The target is the dinitrogenase iron-molybdenum cofactor protein from a Clostridiales bacterium.

Target sequence: MIIAVASMKDQVAQHFGHCESFLLYNTDNSQTKNIPNPGHKPGFLPNFLGDQGVEVIIAGGMGVAAIEIFNSRNIQVITGAQGSALEAALAFSRGELDSTGAACEEHGH

Starting antibody Fv, numbered sequentially along each chain: VH: EVKLVESGGGLVAPGGSLKLSCAASGFTFEYSALSWVRQTPEKRLEWVAYIDYNGDQTYYPDTVKGRFTISRDNAKNTLYLQMSSLKSEDTAIYYCIRYLFDDTYWGQGTTLTVSS VL: DVLMTQTPLSLPVSLGDQASISCRSSQTLLDYYGDIYLEWYLQKPGQSPKLLIYRASNRASGVPDRFSGSGSGTDFTLKISRVEAEDLGVYYCFQSTEDTFTFGGGTKLEIK

This is the structural model for those sequences.
């Protein structure tokens, strides 16, 4: 299983789209990889992360529209995470991290 | 250091063809979306092609659609622009552009002149 | 296509002045992430354009804090709090929210 964490200076980013990088943690071999956030365009990040084999995305927050696009790619979204990006990935891999379920509304709809 | 080096510009007659190249280094090429943007002699900037990280999605404005083809070779870290049916309006400096979430990187450009 | 209307076309200033440049889009620049993909570029003479502001209000790396971007929806503004000689050149706004990308017509910032 490959878990991605939206990261800012080794911490969980508080907004998915405003991170410096994605920390990818592979639970099968315990290896990590950092990918600079490549930006942008509708559908770019869910498609890109899916093509990297990502099955779970962890962030502090994410907008409802983005959550729906990730879910349509069969990528599970975990929001409400805080602290070390690596520790968040490890906690999830051990069943110790659950989503708060809150969606971030950054813009009025 | 991120580097984008365009090449292949020159003088071409109307109706001719030309292929531009952009050699990239200093970043993971296959993670990046890329574009070609041209600057006309009047100093207007015009986007002319976009390609996503794996080449599955390409976009063009109506002004070049059907005449220009963007492509990439991720094994060679190279972006291409194939241009055909060239018109005098295509005379411009052509820039290769790499997108990142908090920055964009532009090459120095290569010049295309379309003139009889 | 999204039309980007940039005003003024020329902005003469004295050094130390505040400068303000407007960019208006024909439709909203909000993407499905809830972000506004509006950028500002400066092209100094003899150079390629360089990014100043991304997502309407965020300064790119190395850009002085005298530059600020603001706006939402269709109306955007770039402000320079105190113009310096190195700020002279042509400013462009740019949108990349959909499958077509559009520059504004440019604003030449010059000494009056």
């Amino acid at each position: 299983m490959i878990i991605a964490v939206a990261s800012m200076k080794d911490q969980v980013a508080q907004h998915f789209g405003h991170c410096e990088s994605f920390l990818l943690y592979n639970t099968d071999n315990s290896q990590t990889k950092n990918i600079p956030n490549p930006g942008h365009k509708p559908g770019f990040l869910p498609n890109f992360l899916g093509d990297q084999g990502v099955e779970v995305i962890i962030a502090g927050g994410m907008g409802v529209a983005a959550i729906e696009i990730f879910n349509s790619r069969n990528i599970q979204v975990i929001t409400g995470a805080q602290g070390s990006a690596l520790e968040a990935a490890l906690a999830f891999s051990r069943g110790e991290l659950d989503s708060t379920g809150a969606a971030c509304e950054e813009h009025g709809h | 250091e991120v580097k984008l080096v365009e090449s292949g510009g020159g003088l071409v007659a109307p109706g001719g063809s030309l292929k531009l190249s952009c050699a990239a280094s200093g970043f993971t090429f296959e993670y990046s979306a890329l574009s070609w943007v041209r600057q006309t002699p009047e100093k207007r900037l015009e986007w002319v092609a976009y390609i996503d990280y794996n080449g599955d999605q390409t976009y063009y404005p109506d002004t070049v659609k059907g005449r220009f083809t963007i492509s990439r070779d991720n094994a060679k870290n190279t972006l291409y622009l194939q241009m055909s049916s060239l018109k005098s309006e295509d005379t411009a400096i052509y820039y290769c552009i790499r997108y990142l979430f908090d920055d964009t990187y532009w090459g120095q450009g290569t010049t295309l002149t379309v003139s009889s | 296509d999204v039309l980007m209307t940039q005003t003024p076309l020329s902005l003469p200033v004295s050094l130390g002045d505040q400068a303000s440049i407007s960019c208006r889009s024909s439709q909203t620049l909000l993407d499905y992430y809830g972000d506004i993909y509006l950028e500002w570029y400066l092209q100094k003479p003899g150079q390629s354009p360089k990014l100043l502001i991304y997502r309407a209000s965020n300064r790119a790396s190395g850009v002085p804090d005298r530059f600020s971007g603001s706006g939402s929806g269709t109306d955007f503004t770039l402000k320079i709090s105190r113009v310096e000689a190195e700020d002279l050149g042509v400013y462009y706004c740019f949108q990349s929210t959909e499958d077509t990308f559009t520059f504004g017509g440019g604003t030449k910032l010059e000494i009056k």

All structures here are predicted, and each effect reflects a computed assessment of the interface rather than a measurement.

The first step, light-chain D35N, is predicted to stabilize the complex and becomes the template. Asp35, in CDR-L1, hydrogen-bonds to target His18 but lies near target Glu106. The neutral amide keeps that bond and adds one to the target's Gly17 backbone, so the gain may come from the new bond, relief of charge repulsion, or both.

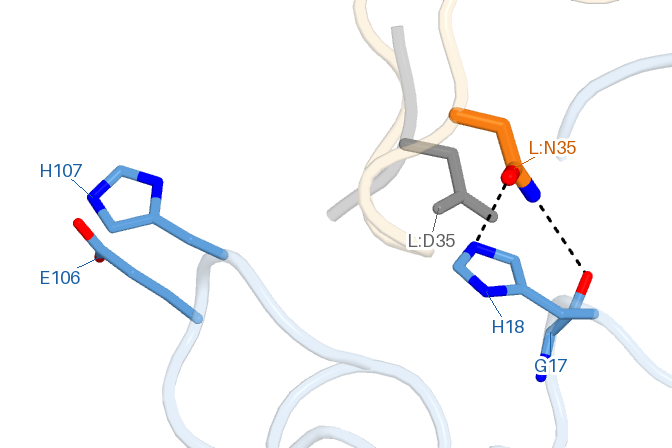
Light-chain D35N, with the old side chain in gray, the new one in orange, and target Gly17, His18, Glu106 and His107 in blue. Only one of the repeated predictions is pictured each time, with dashes for its possible hydrogen bonds; a bond that most other predictions lack is treated as absent in the text.

Next come light-chain Y33D, N35D and F101E, which together rank better and are carried forward. In CDR-L3, Phe101 rests against target Lys41, and glutamate keeps that contact while adding a salt bridge. Light-chain position 33 gives up target Phe16 and Ala66, and position 35 returns to aspartate, still bonded to target His18. The new charge pair is a plausible source of the gain, though it is not tested alone.

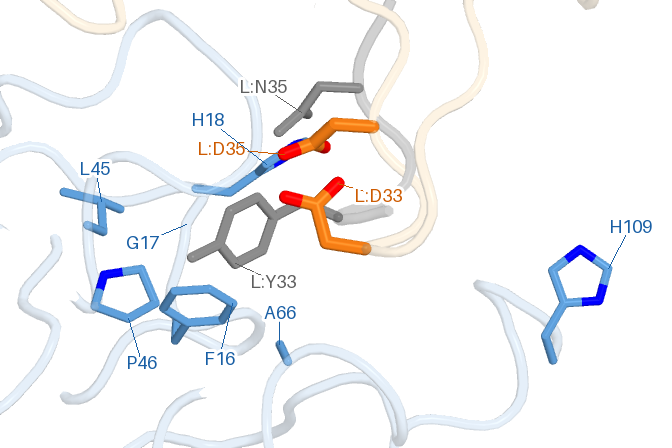
Light-chain Y33D and N35D, with target residues including Phe16, Gly17, His18 and Ala66.

Heavy-chain L100W with light-chain F94L and T97W ranks far worse. Heavy-chain Trp100 reaches only target Pro36, as leucine does. In CDR-L3, Leu94 loses the phenylalanine's contact with target His40, and Trp97 gives up a backbone hydrogen bond to target Lys41 while just grazing Pro42. Light-chain Tyr32 also lets go of target Gly43 and Ile69. The redistributed bulk seems to fit this target loop poorly.

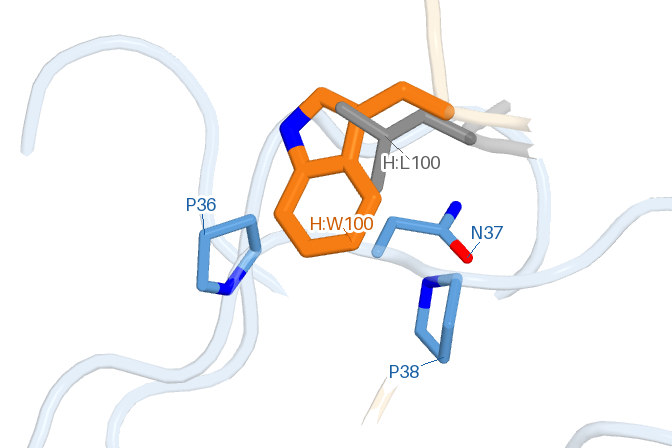
Heavy-chain L100W beside target Pro36, Asn37 and Pro38.

Combining heavy-chain Y31F with light-chain G34S and S96T leaves the ranking about the same, so the template stands. Without its hydroxyl, heavy-chain Phe31 cannot bond to target Lys33, but the ring still covers Ile35 and Phe48. Light-chain Ser34 only brushes target Glu106, and Thr96 trades a bond to the target's His40 backbone for contact with Lys41. The light-chain Glu101 salt bridge also disappears, suggesting that it is dispensable or compensated here.

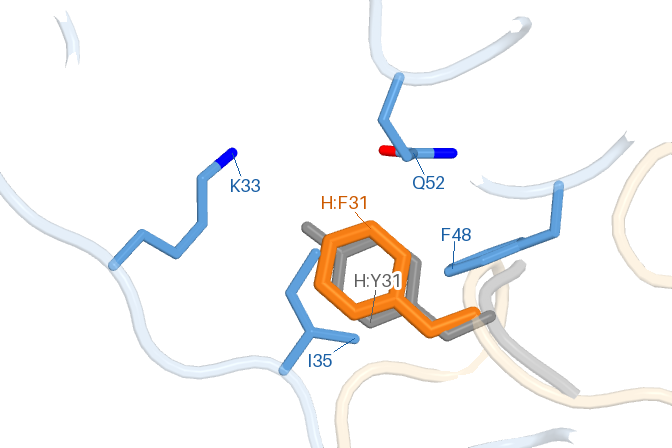
Heavy-chain Y31F among target Lys33, Ile35, Phe48 and Gln52.

Heavy-chain E30W plus light-chain D35S is predicted to destabilize the complex severely. The local contacts do not explain why: Trp30 skims target Phe48 as glutamate does, and Ser35 keeps the bond to target His18. The pose shifts, however, parting heavy-chain Tyr99 from target His40 and breaking the backbone hydrogen bond between heavy-chain Phe101 and target Gly39. The cost may lie in this disturbance of CDR-H3.

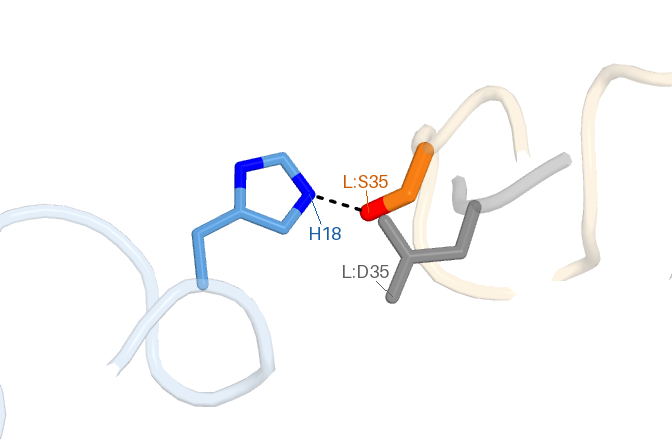
Light-chain D35S next to target His18.

With heavy-chain A33S and light-chain D33Y and T97V, the design ranks level with the template and is not kept. The restored light-chain Tyr33 lies against Ala65, Ala66 and Ile69 on a target helix. Meanwhile, heavy-chain Ser33 meets target Phe44 more loosely than alanine does, and the backbone bond to target Lys41 passes from light-chain position 97 to Asp99. Gains and losses may simply cancel.

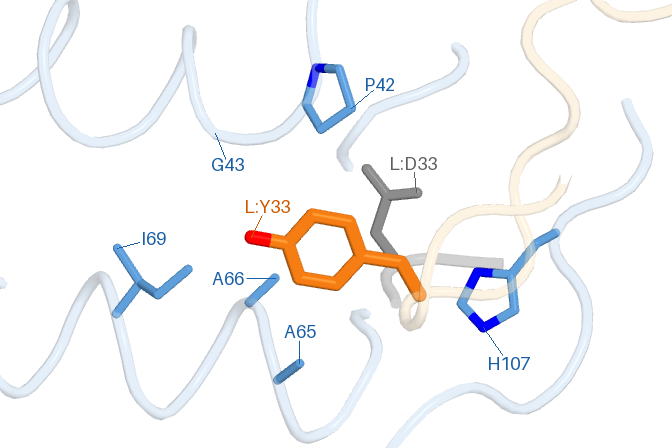
Light-chain D33Y, with target residues including Ala65, Ala66 and Ile69.

On its own, heavy-chain A33R ranks worse. This CDR-H1 alanine sits against target Phe44. Arginine keeps that contact and bonds to the target's Pro38 backbone, but brings a positive charge close to Lys41. Heavy-chain Tyr99 again loses target His40, and heavy-chain Phe101 its bond to Gly39, so the site probably accommodates a long cation poorly.

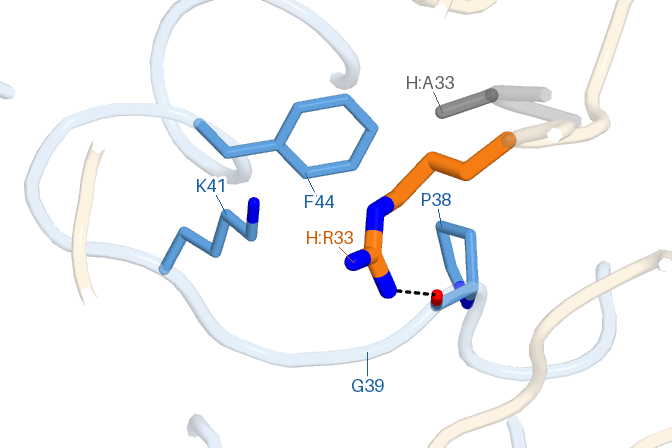
Heavy-chain A33R with target Pro38, Gly39, Lys41 and Phe44.

Heavy-chain Y53D makes little difference to the ranking and is not adopted. In CDR-H2, Tyr53 lies along the target helix bearing Phe44, Phe48 and Asp51, hydrogen-bonding to Asp51 and to the backbone of Asn47 and Phe48. Aspartate retains only contact with Phe48 and, along with heavy-chain Asp52 and Asp56, places negative charge near Asp51. The contacts look poorer and do not account for this tolerance.

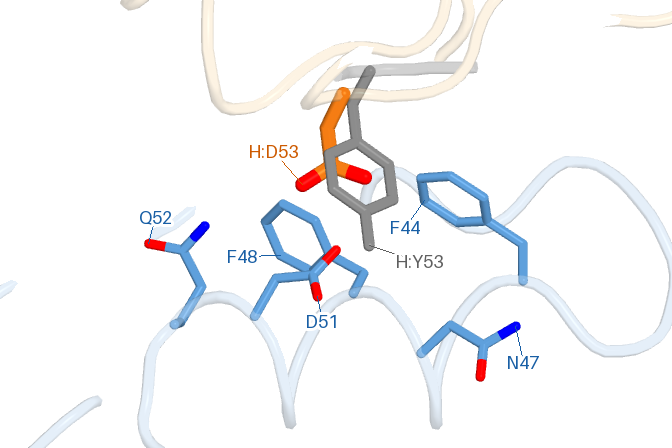
Heavy-chain Y53D facing target Phe44, Asn47, Phe48 and Asp51.

Pairing heavy-chain Y53S with L100F gives a design that ranks much worse. Ser53 touches only target Phe48, while Phe100 takes over the leucine's contact with target Pro36. Hydrogen bonds are lost from heavy-chain Phe101 to target Gly39 and from light-chain Tyr32 to target Gly43. Since the previous step tolerates removal of the Tyr53 ring, suspicion falls on the larger residue at position 100, although neither mutation is isolated.

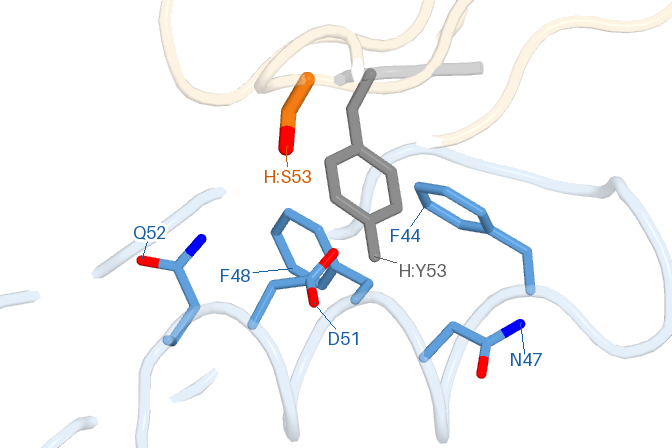
Heavy-chain Y53S alongside target Phe44, Asn47, Phe48 and Asp51.

Heavy-chain Y50E and light-chain D35E together are predicted to destabilize the complex strongly. Both look reasonable locally: Glu50 stays against target Lys41 and bonds to His40, while Glu35 still bonds to target His18. Elsewhere, heavy-chain Tyr53 leaves target Phe44, the Gly39 backbone bond breaks, and heavy-chain Asp102 ends up near the like charge of target Glu20. These indirect changes may outweigh the added hydrogen bond.

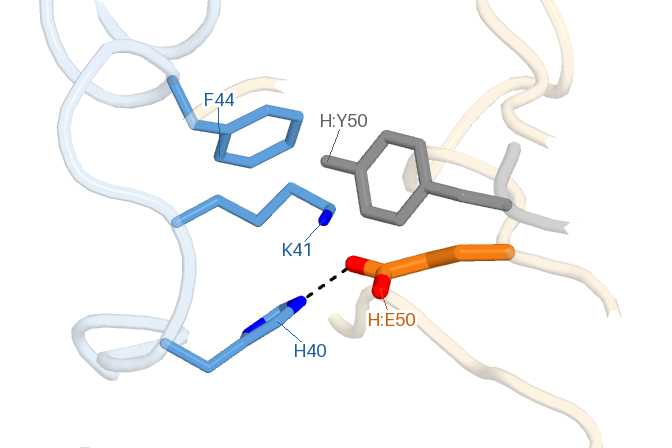
Heavy-chain Y50E near target His40, Lys41 and Phe44.

Heavy-chain Y53H with light-chain Y32R ranks better and becomes the new template. His53 preserves the tyrosine's packing against target Phe44 and Phe48 and its bond to Asp51, though not its backbone bonds. Arg32 gives up the bond to target Gly43, stays beside Ala65 and forms a salt bridge with Glu68. Its neighbor, light-chain Asp33, now hydrogen-bonds to the backbone of target Val64 and Ala65. These residues begin a helix, where exposed amide groups typically welcome a carboxylate, so part of the benefit may be indirect.

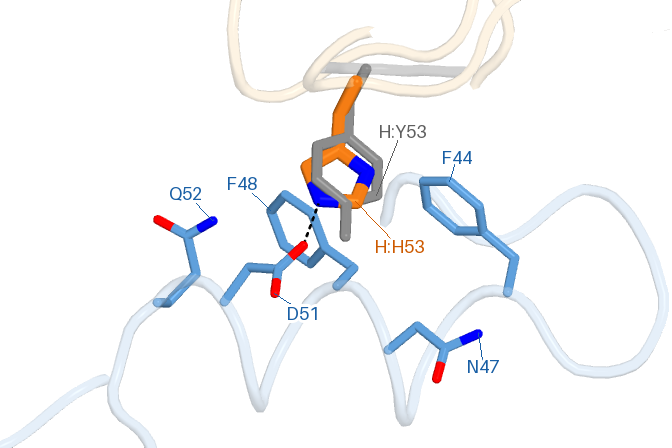
Heavy-chain Y53H against target Phe44, Asn47, Phe48 and Asp51.

A large predicted destabilization is what the next... 

Heavy-chain A33L, combined with light-chain D35L and Y37N, ranks far worse. Leu33 adds contact with target Pro38, but Leu35 cannot hydrogen-bond to target His18, and Asn37 hardly reaches His40, whereas the tyrosine spans His40, Lys41 and Pro42. The pose shifts, with heavy-chain Tyr50 losing target His40 and heavy-chain Phe101 its bond to Gly39. Both chains thus appear to loosen around the same target loop.

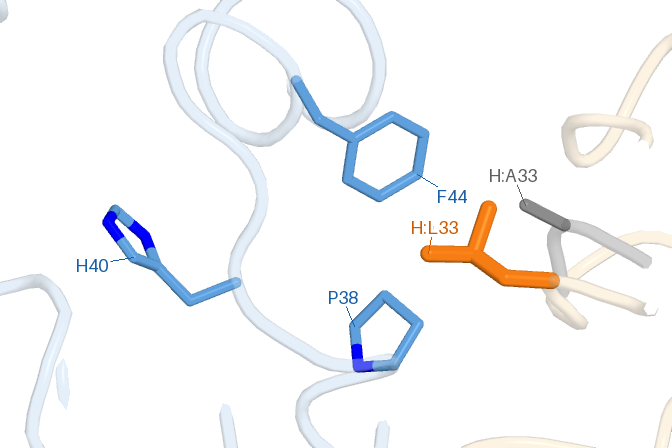
Heavy-chain A33L with target Pro38, His40 and Phe44.

Light-chain Y37F alone is essentially neutral in the ranking, and the template keeps its tyrosine. Phenylalanine covers target His40, Lys41 and Pro42 just as tyrosine does. The ring apparently does the work here, with little help from the hydroxyl.

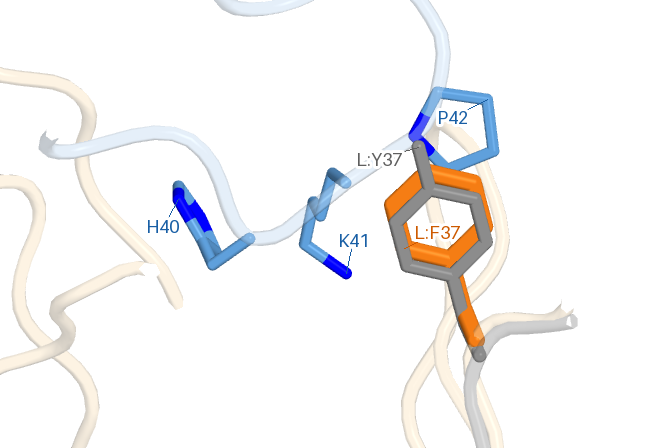
Light-chain Y37F beside target His40, Lys41 and Pro42.

The single mutation light-chain D33H is predicted to destabilize the complex greatly. In the template, Asp33 nestles against target Gly63 and bonds to the backbone of Val64, Ala65 and Ala66. With histidine the antibody adopts a different pose, in which this residue meets target Asn47, Asp51 and Arg73. Replacing Asp33 is tolerated in the earlier step with tyrosine, when it has no steady contact, so its importance seems to arrive with its role in capping the helix.

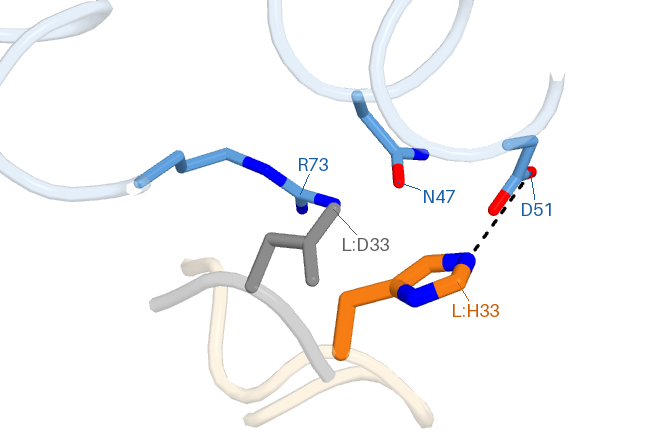
Light-chain D33H with target Asn47, Asp51 and Arg73, the old binder overlaid on the new pose.

Light-chain D33L, G34R and S96E jointly rank much worse. Leucine has no side-chain acceptor for the helix backbone, and neither it nor Arg34 finds a lasting partner, although Glu96 leans on target Lys41. The pose moves, costing the light-chain Arg32 salt bridge and the bond to target Gly39. This fits a need for the aspartate cap, though the other mutations may contribute.

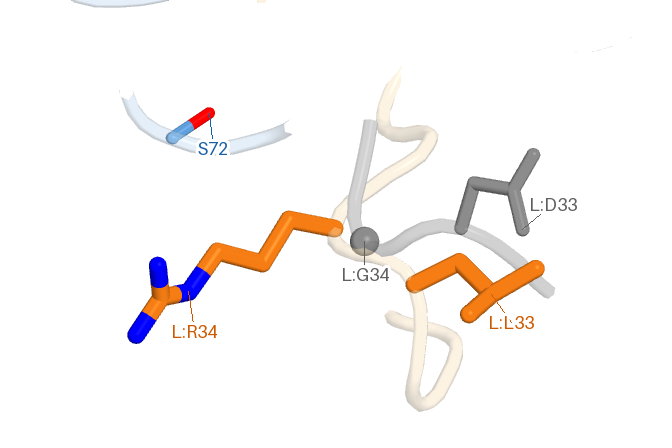
Light-chain D33L and G34R with target Ser72, the old binder superposed on the new pose.

After light-chain R32H, the ranking is about unchanged and the template stays. Histidine loses the salt bridge to target Glu68 and makes only glancing contact with Ala65. That bridge therefore seems to contribute little, which makes it a doubtful explanation for the gain in the step that introduces arginine.

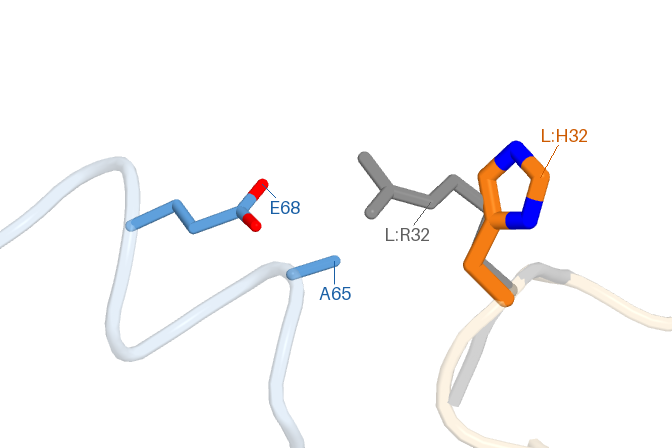
Light-chain R32H near target Ala65 and Glu68.

Heavy-chain Y31I and Y50V with light-chain E98Q are predicted to destabilize the complex substantially. Ile31 keeps target Phe48 and finds Pro36, but loses Ile35, Gln52 and the bond to Lys33. Val50 gives up target His40 for Phe44, and Gln98 slips off target Pro42. The Gly39 backbone bond is lost again. Several new heavy-chain contacts with target Phe44 apparently fail to compensate, though the cost cannot be assigned to one mutation.

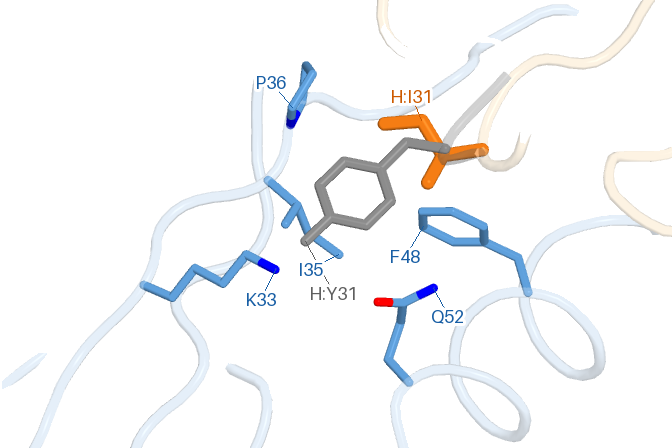
Heavy-chain Y31I among target Lys33, Ile35, Pro36, Phe48 and Gln52.

The best design is the template carrying heavy-chain Y53H and light-chain Y32R, Y33D and F101E. It ranks far better than the starting antibody, and its interface is predicted with confidence.

Final sequences: VH: EVKLVESGGGLVAPGGSLKLSCAASGFTFEYSALSWVRQTPEKRLEWVAYIDHNGDQTYYPDTVKGRFTISRDNAKNTLYLQMSSLKSEDTAIYYCIRYLFDDTYWGQGTTLTVSS VL: DVLMTQTPLSLPVSLGDQASISCRSSQTLLDRDGDIYLEWYLQKPGQSPKLLIYRASNRASGVPDRFSGSGSGTDFTLKISRVEAEDLGVYYCFQSTEDTETFGGGTKLEIK

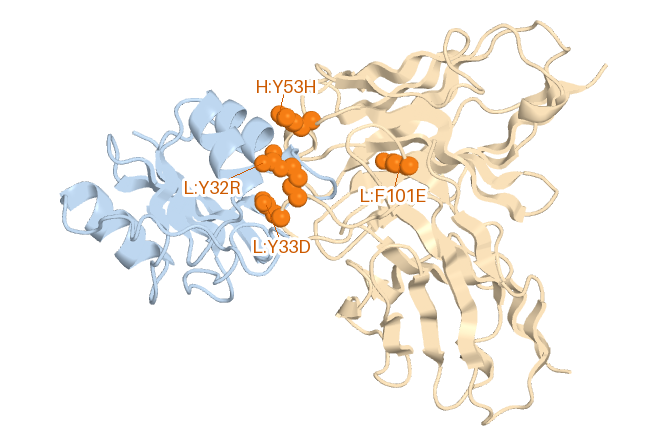
The final complex, with the target in pale blue, the binder in pale orange, and side chains that differ from the start as orange spheres.

The predictions favor a binder that holds the target loop from Asn37 to Pro42 with both chains. Heavy-chain Phe101 pairs with its backbone, and every step that breaks the Gly39 bond ranks worse, although that loss may be a symptom of poor seating. Aromatic rings at heavy-chain 50 and 99 and light-chain 37 surround target His40, with tyrosine or phenylalanine serving at the last. Light-chain Glu101 complements target Lys41, though its salt bridge does not appear essential.

On the flanks, the models favor aspartate at light-chain 33 to cap the target helix starting at Val64, and aspartate or asparagine at light-chain 35 for target His18. The target's Phe44 and Phe48 surface suits an aromatic residue at heavy-chain 31 and a small one at heavy-chain 33. Heavy-chain 53 and light-chain 32, histidine and arginine in the best design, are more forgiving.

The predictions argue against arginine at heavy-chain 33 and against removing the aspartate cap once it forms. Large aromatics at heavy-chain 100 and replacements for heavy-chain Tyr50 also look unfavorable, though they appear only in combinations. An added local contact is not expected to pay if it unseats CDR-H3 from the target loop.